# A minibinder on bacterial UDP-N-acetylglucosamine kinase

The surface this binder covers on bacterial UDP-N-acetylglucosamine kinase spans a helix bearing exposed hydrophobic side chains, a serine-containing loop and neighbouring helices rich in arginine. All structures and binding outcomes here are computed predictions, with nothing measured experimentally.

Target sequence: MPQLYLLGGPNGAGKTTSAYALLRSELSAIEFVNADIIAARLNPAHPESVAFRAGRMMLERLEQLILYGSDFIFESTLASRSFARLLLRCRERAYFVNLLYFWLDSPELAVSRVANRVRSGGHFVAPEDVRRRYDRSIANLRELYIPLADSWRVYDNSCETARKLAEGNRTDSITIYDQQGWQSLTGAEDV

Starting binder, 63 residues: MSFIAVLDIYYDDDELEKIASKAGVTYEELFLSDDQPEVIEKVIKVLAKTFSEEQVEQFRVFL

Modelled complex:
């Protein structure tokens, strides 16, 4: 059964780094498809100048992988609803959809993490955009992406080490490891 | 290949709604813009206000 791993979470969450630190044996042999990596290969000095071309190339690669039923890893903030169509298409092709979400316990932490990354040479994202995407990402996670996943795991990445906050699957099996964190994310008190 | 799917890599839902409004199209028209070159052209015109001609040229494959 072909495997899709969707790495989700707000800007600054450390999605890719934390996913590999937690799940190295699970993810290490799977192709990671990422537009930023493609852009940097095309124009190392000015990857922003080829961003839209890199995006097209990323989507072309995803279509090939889906056609051949190959495993892949894809990363998104989930602040947009449009990747739901990708997940639906993968499920029509008998993919098992694994969602790994890296949560931060406040939008201010996301802003701070992005600011630190920019000082270390990372891409700038304006604080207002970080905050808006933080809220949108969590709403879309609850309402759209969890329902489309075959398996999902949410990690609290607010501290040095990511901690599993909750997990579940399509058969209504939900395990909560941090009730207060889960309530903060979902607004629910009892599960 | 989908025009909206490329934008979606870089823009969140609120940003896409703002871009659609500036282009004089609804968010739904933008979301369903595949094979609608008149919608795509309007959006490219909006993007050209922020991006260089070289960057915007990368979208002309959808026309």

The binder's first and last helices lie around target F52, R56 and L59, while its acidic stretch from D12 to E15 faces target R81, R132, R133 and R136. Each mutant is made from, and compared with, the running best, initially the starting binder. Swap positions always refer to the binder.

## The acidic stretch and the neighbours of target F52

The mutant with D to W at position 12 shows reduced predicted binding. Binder D12 sits in a loop, resting against target A79 and forming salt bridges with R132 and R133. With tryptophan, the binder cannot be placed reliably, perhaps because the bulky ring does not fit there.

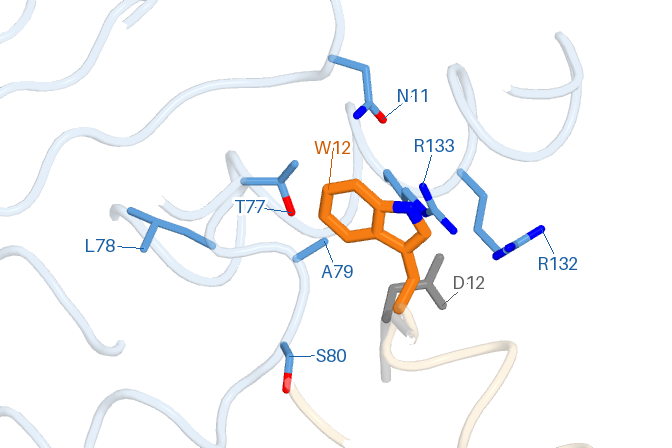
D to W at position 12, overlaid on the earlier design's pose near target A79, R132 and R133, with the old side chain gray, the new one orange and target residues blue. These views use one predicted model apiece and draw its polar contacts as dashes; the text counts only contacts that most of the models share.

Were the binder to take on F to H at position 51, the expected result would be little change in binding. Both rings lie against target F52, suggesting that this loop position tolerates some polarity. The running best keeps phenylalanine.

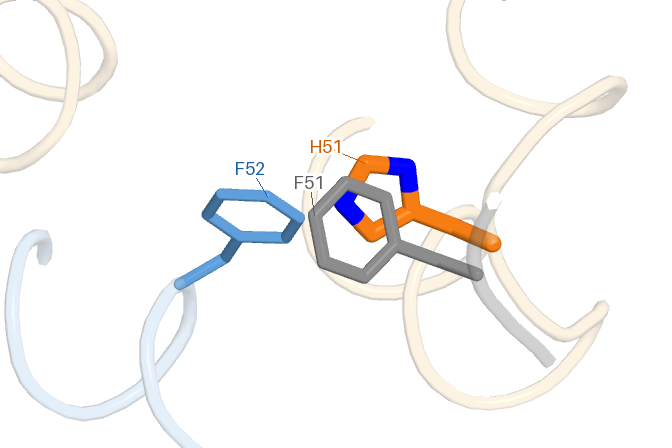
F to H at position 51, beside target F52.

With D to S at position 12 applied, predicted binding is roughly maintained. Serine still touches target A79 but loses both salt bridges, so the charge appears dispensable when the replacement is small. The swap is not kept.

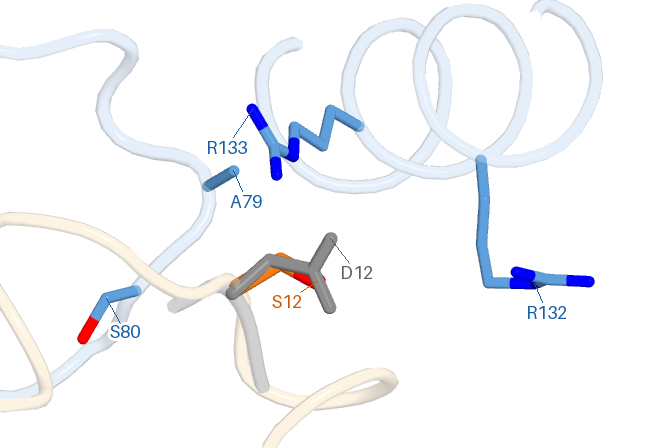
D to S at position 12, with target A79, S80, R132 and R133.

Put simply, F to W at position 59 makes this binder stick less tightly in the prediction. Binder F59, in the last helix, meets target F52. The larger tryptophan may crowd that junction, although the mutant's placement is too uncertain to tell.

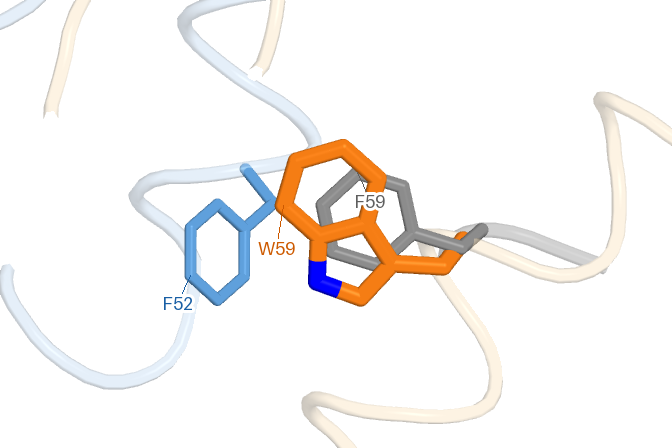
F to W at position 59, beside target F52.

Next come F to Y at position 31 and Q to K at position 58, and predicted affinity falls sharply. Binder F31 rests on target S82 and R85, while binder Q58 hydrogen-bonds to the target backbone at S49, F52 and R53. Lysine cannot both donate and accept hydrogen bonds as glutamine does, which is a plausible cause, but the swaps come together and yield no dependable structure.

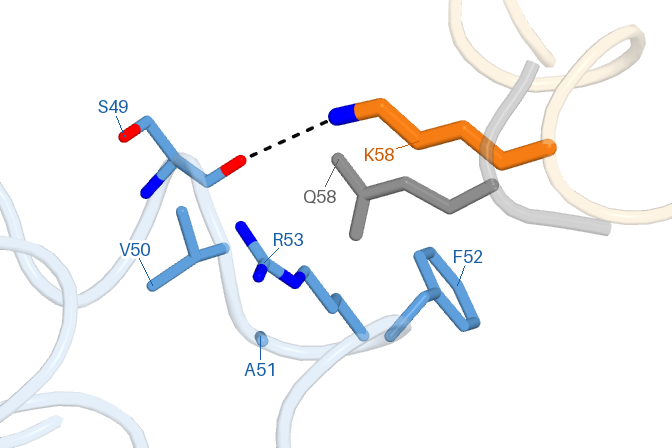
Q to K at position 58, with target S49 through R53.

The mutant with D to T at position 13 shows essentially unchanged predicted binding and is set aside. Binder D13 forms a salt bridge with target R81 and hydrogen bonds with S80 and N140, whereas threonine only grazes target A79 and R81. The contacts do not explain why this costs so little.

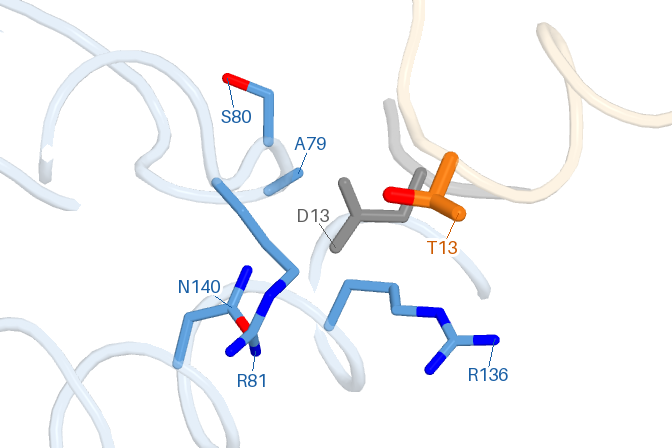
D to T at position 13, with target A79, S80, R81 and N140.

Were the binder to take on F to L at position 59, the predicted result would be a large improvement in binding. Leucine meets target F52 just as phenylalanine does, with no new partner. Given the tryptophan result, a smaller, nonaromatic side chain may let the helix settle more comfortably against the target's ring. This mutant becomes the running best.

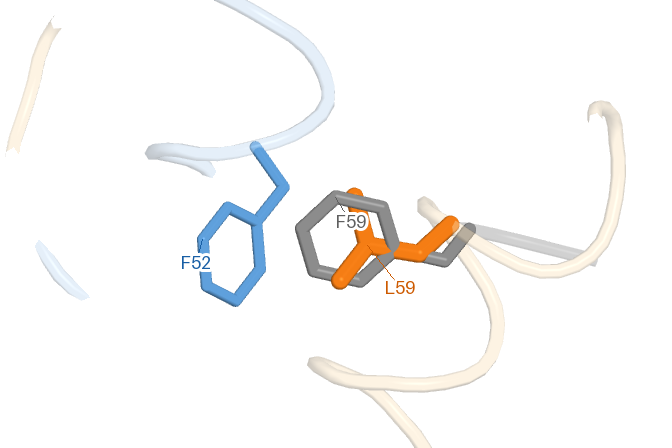
F to L at position 59, beside target F52.

With D to A at position 14 and L to I at position 59 applied, computed binding is greatly reduced. Alanine gives up a salt bridge with target R136 and scarcely reaches R132. Isoleucine still contacts target F52, but branches nearer the backbone and suits helices less well than leucine. Either swap could be responsible, and neither is kept.

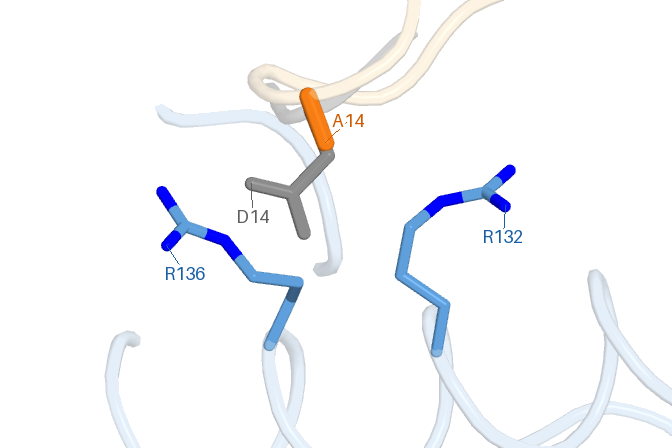
D to A at position 14, with target R132 and R136.

## Along target A79 to R85

In short, F to Y at position 31 with F to L at position 51 is predicted to make the binder stick more tightly. Binder Y31 lies against target R85 and hydrogen-bonds to it, though the contact with S82 goes. Binder L51 stays against target F52, which binder Y11 and Q55 now also touch. The credit cannot be divided, and both swaps enter the running best.

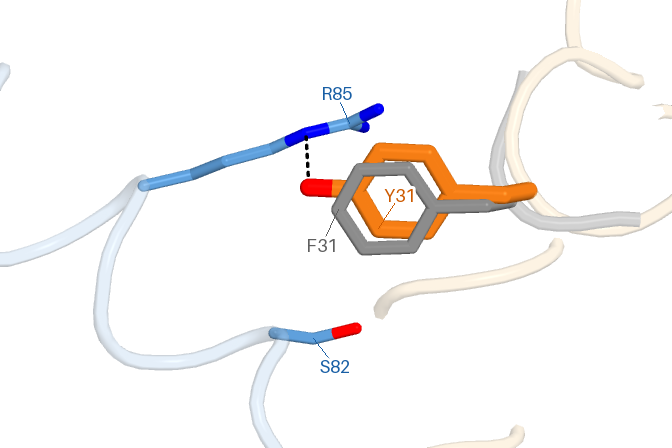
F to Y at position 31, with target S82 and R85.

The next swap is D to G at position 8, and predicted affinity improves. Binder D8, in the first helix, hydrogen-bonds to target S80 and S82, which glycine merely brushes. However, binder A5 now reaches target L59, and binder I9 trades target M58 for F83. Removing the side chain may let the helix seat better, outweighing the lost bonds. Glycine is carried forward.

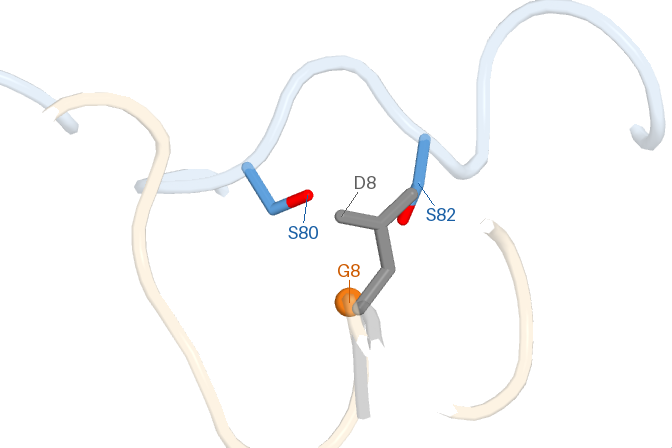
D to G at position 8, with target S80 and S82.

The mutant with D to E at position 12 shows weaker predicted binding and is dropped. Glutamate keeps the salt bridge with target R132 but loses the one with R133. Since serine is tolerated in the starting binder with neither bridge, extra length is the likelier problem.

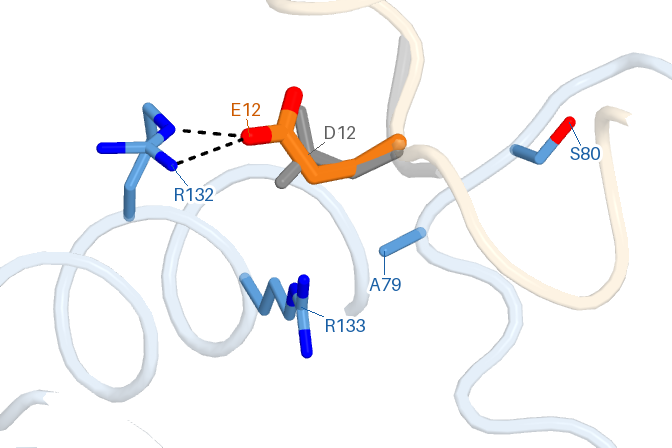
D to E at position 12, with target A79, S80, R132 and R133.

## The binder's chain ends and second helix

Were the binder to take on M to V at position 1 and V to E at position 61, modelled binding would stay about the same. Binder V1 keeps methionine's contacts with target L59 and E60 but loses R56. Position 61 exchanges its own contact with target R56 for a salt bridge with R53. The effects may cancel or may each be small, and the running best stands.

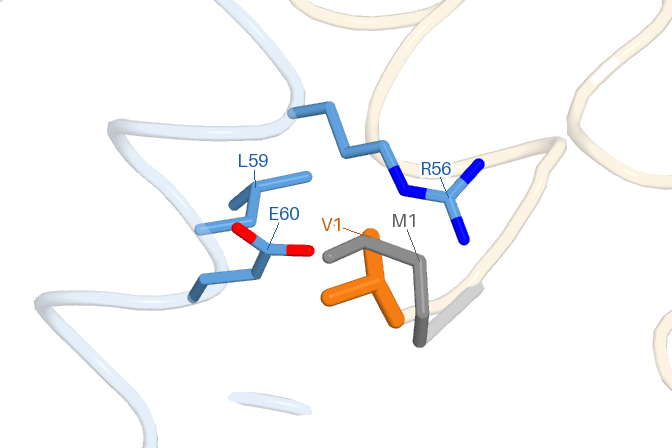
M to V at position 1, with target R56, L59 and E60.

With E to V at position 15 applied, binding is expected to hold about steady. Binder E15 forms salt bridges with target R132 and R133 but also lies near the negatively charged D129. Valine removes attraction and repulsion together, which may balance out. The swap is not retained.

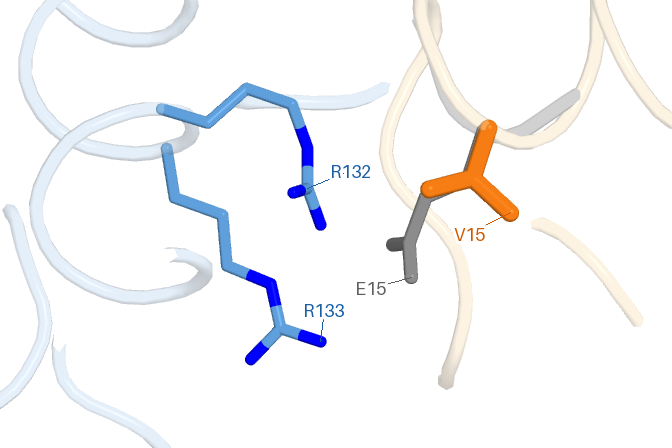
E to V at position 15, with target R132 and R133.

Put simply, D to V at position 13 makes the predicted grip much looser. Valine preserves the backbone hydrogen bond with target A79 but loses the salt bridge with R81 and hydrogen bonds to N140 and the R81 backbone. Similarly shaped threonine is tolerated in the starting binder, so polarity may matter more than charge, or the intervening swaps may make this site more demanding. Aspartate stays.

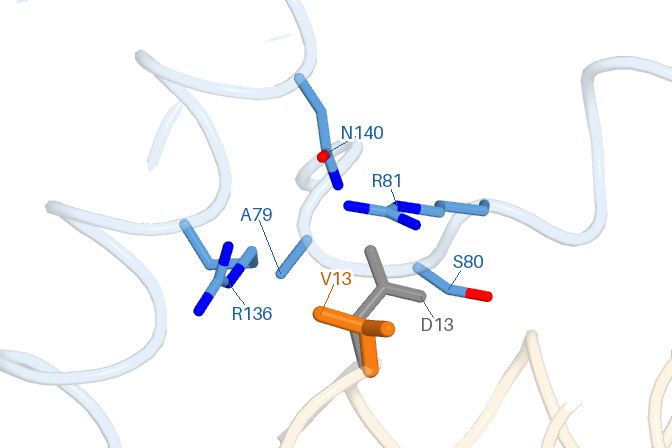
D to V at position 13, with target A79, R81, R136 and N140.

For M to A at position 1, predicted affinity is roughly maintained. Alanine still touches target L59, loses R56 and E60, and gains a backbone hydrogen bond to target E63. A long side chain seems unnecessary at this tip, but the running best is unchanged.

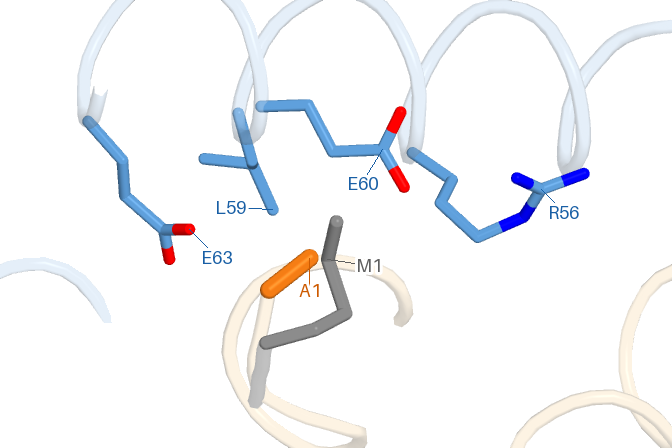
M to A at position 1, with target R56, L59, E60 and E63.

The mutant with I to D at position 4 shows about the same predicted binding and is not adopted. Isoleucine hardly reaches target S82 and R85, whereas aspartate hydrogen-bonds to the first and forms a salt bridge with the second. These bonds may only repay the cost of stripping water from the charged groups.

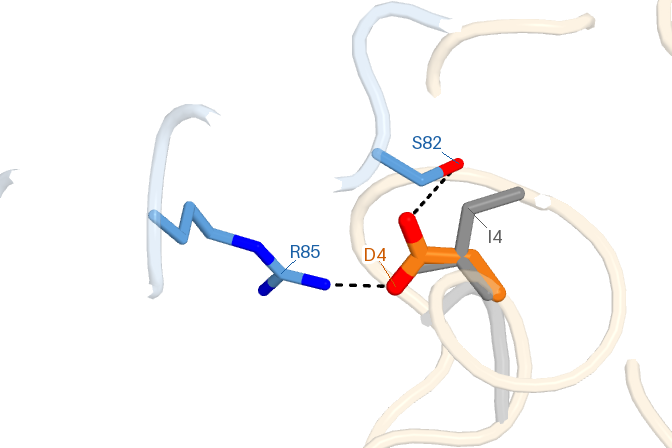
I to D at position 4, with target S82 and R85.

## The whole interface

The best design overall carries D to G at position 8, F to Y at position 31, and F to L at positions 51 and 59. Its interface is modelled with confidence, and its predicted binding is far better than the starting binder's.

Final sequence: MSFIAVLGIYYDDDELEKIASKAGVTYEELYLSDDQPEVIEKVIKVLAKTLSEEQVEQLRVFL

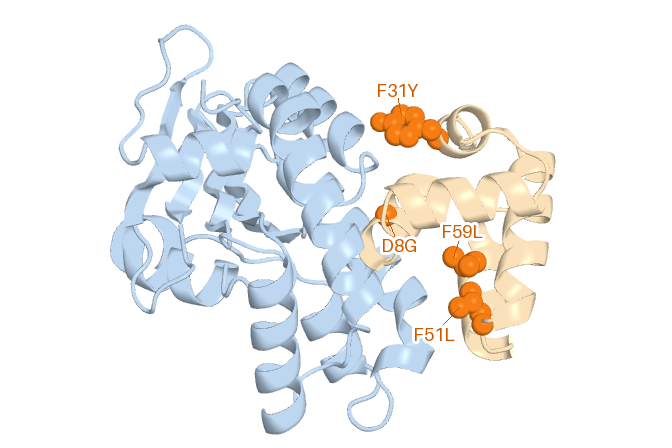
The final complex, with the target pale blue, the binder pale orange and side chains that differ from the start as orange spheres.

The predictions favor a well-fitted hydrophobic surround for target F52, above all leucine at binder position 59 in preference to an aromatic ring. Binder V6, I9 and Y10 cover the same target helix, though they are untested, and Q58 supplies hydrogen bonds to its backbone that seem worth preserving. Glycine is preferred to aspartate at position 8, and binder Y31 and L51 are favored as a pair.

Facing the target's arginines, the predictions favor a short polar side chain at position 12, a polar one at 13 and, less certainly, aspartate at 14. Positions 1, 4 and 15 are more forgiving, and an added salt bridge need not help. The swaps to avoid are longer or bulkier side chains at 12, valine at 13 and tryptophan at 59, while lysine at 58 and isoleucine at 59 are suspect only from paired swaps.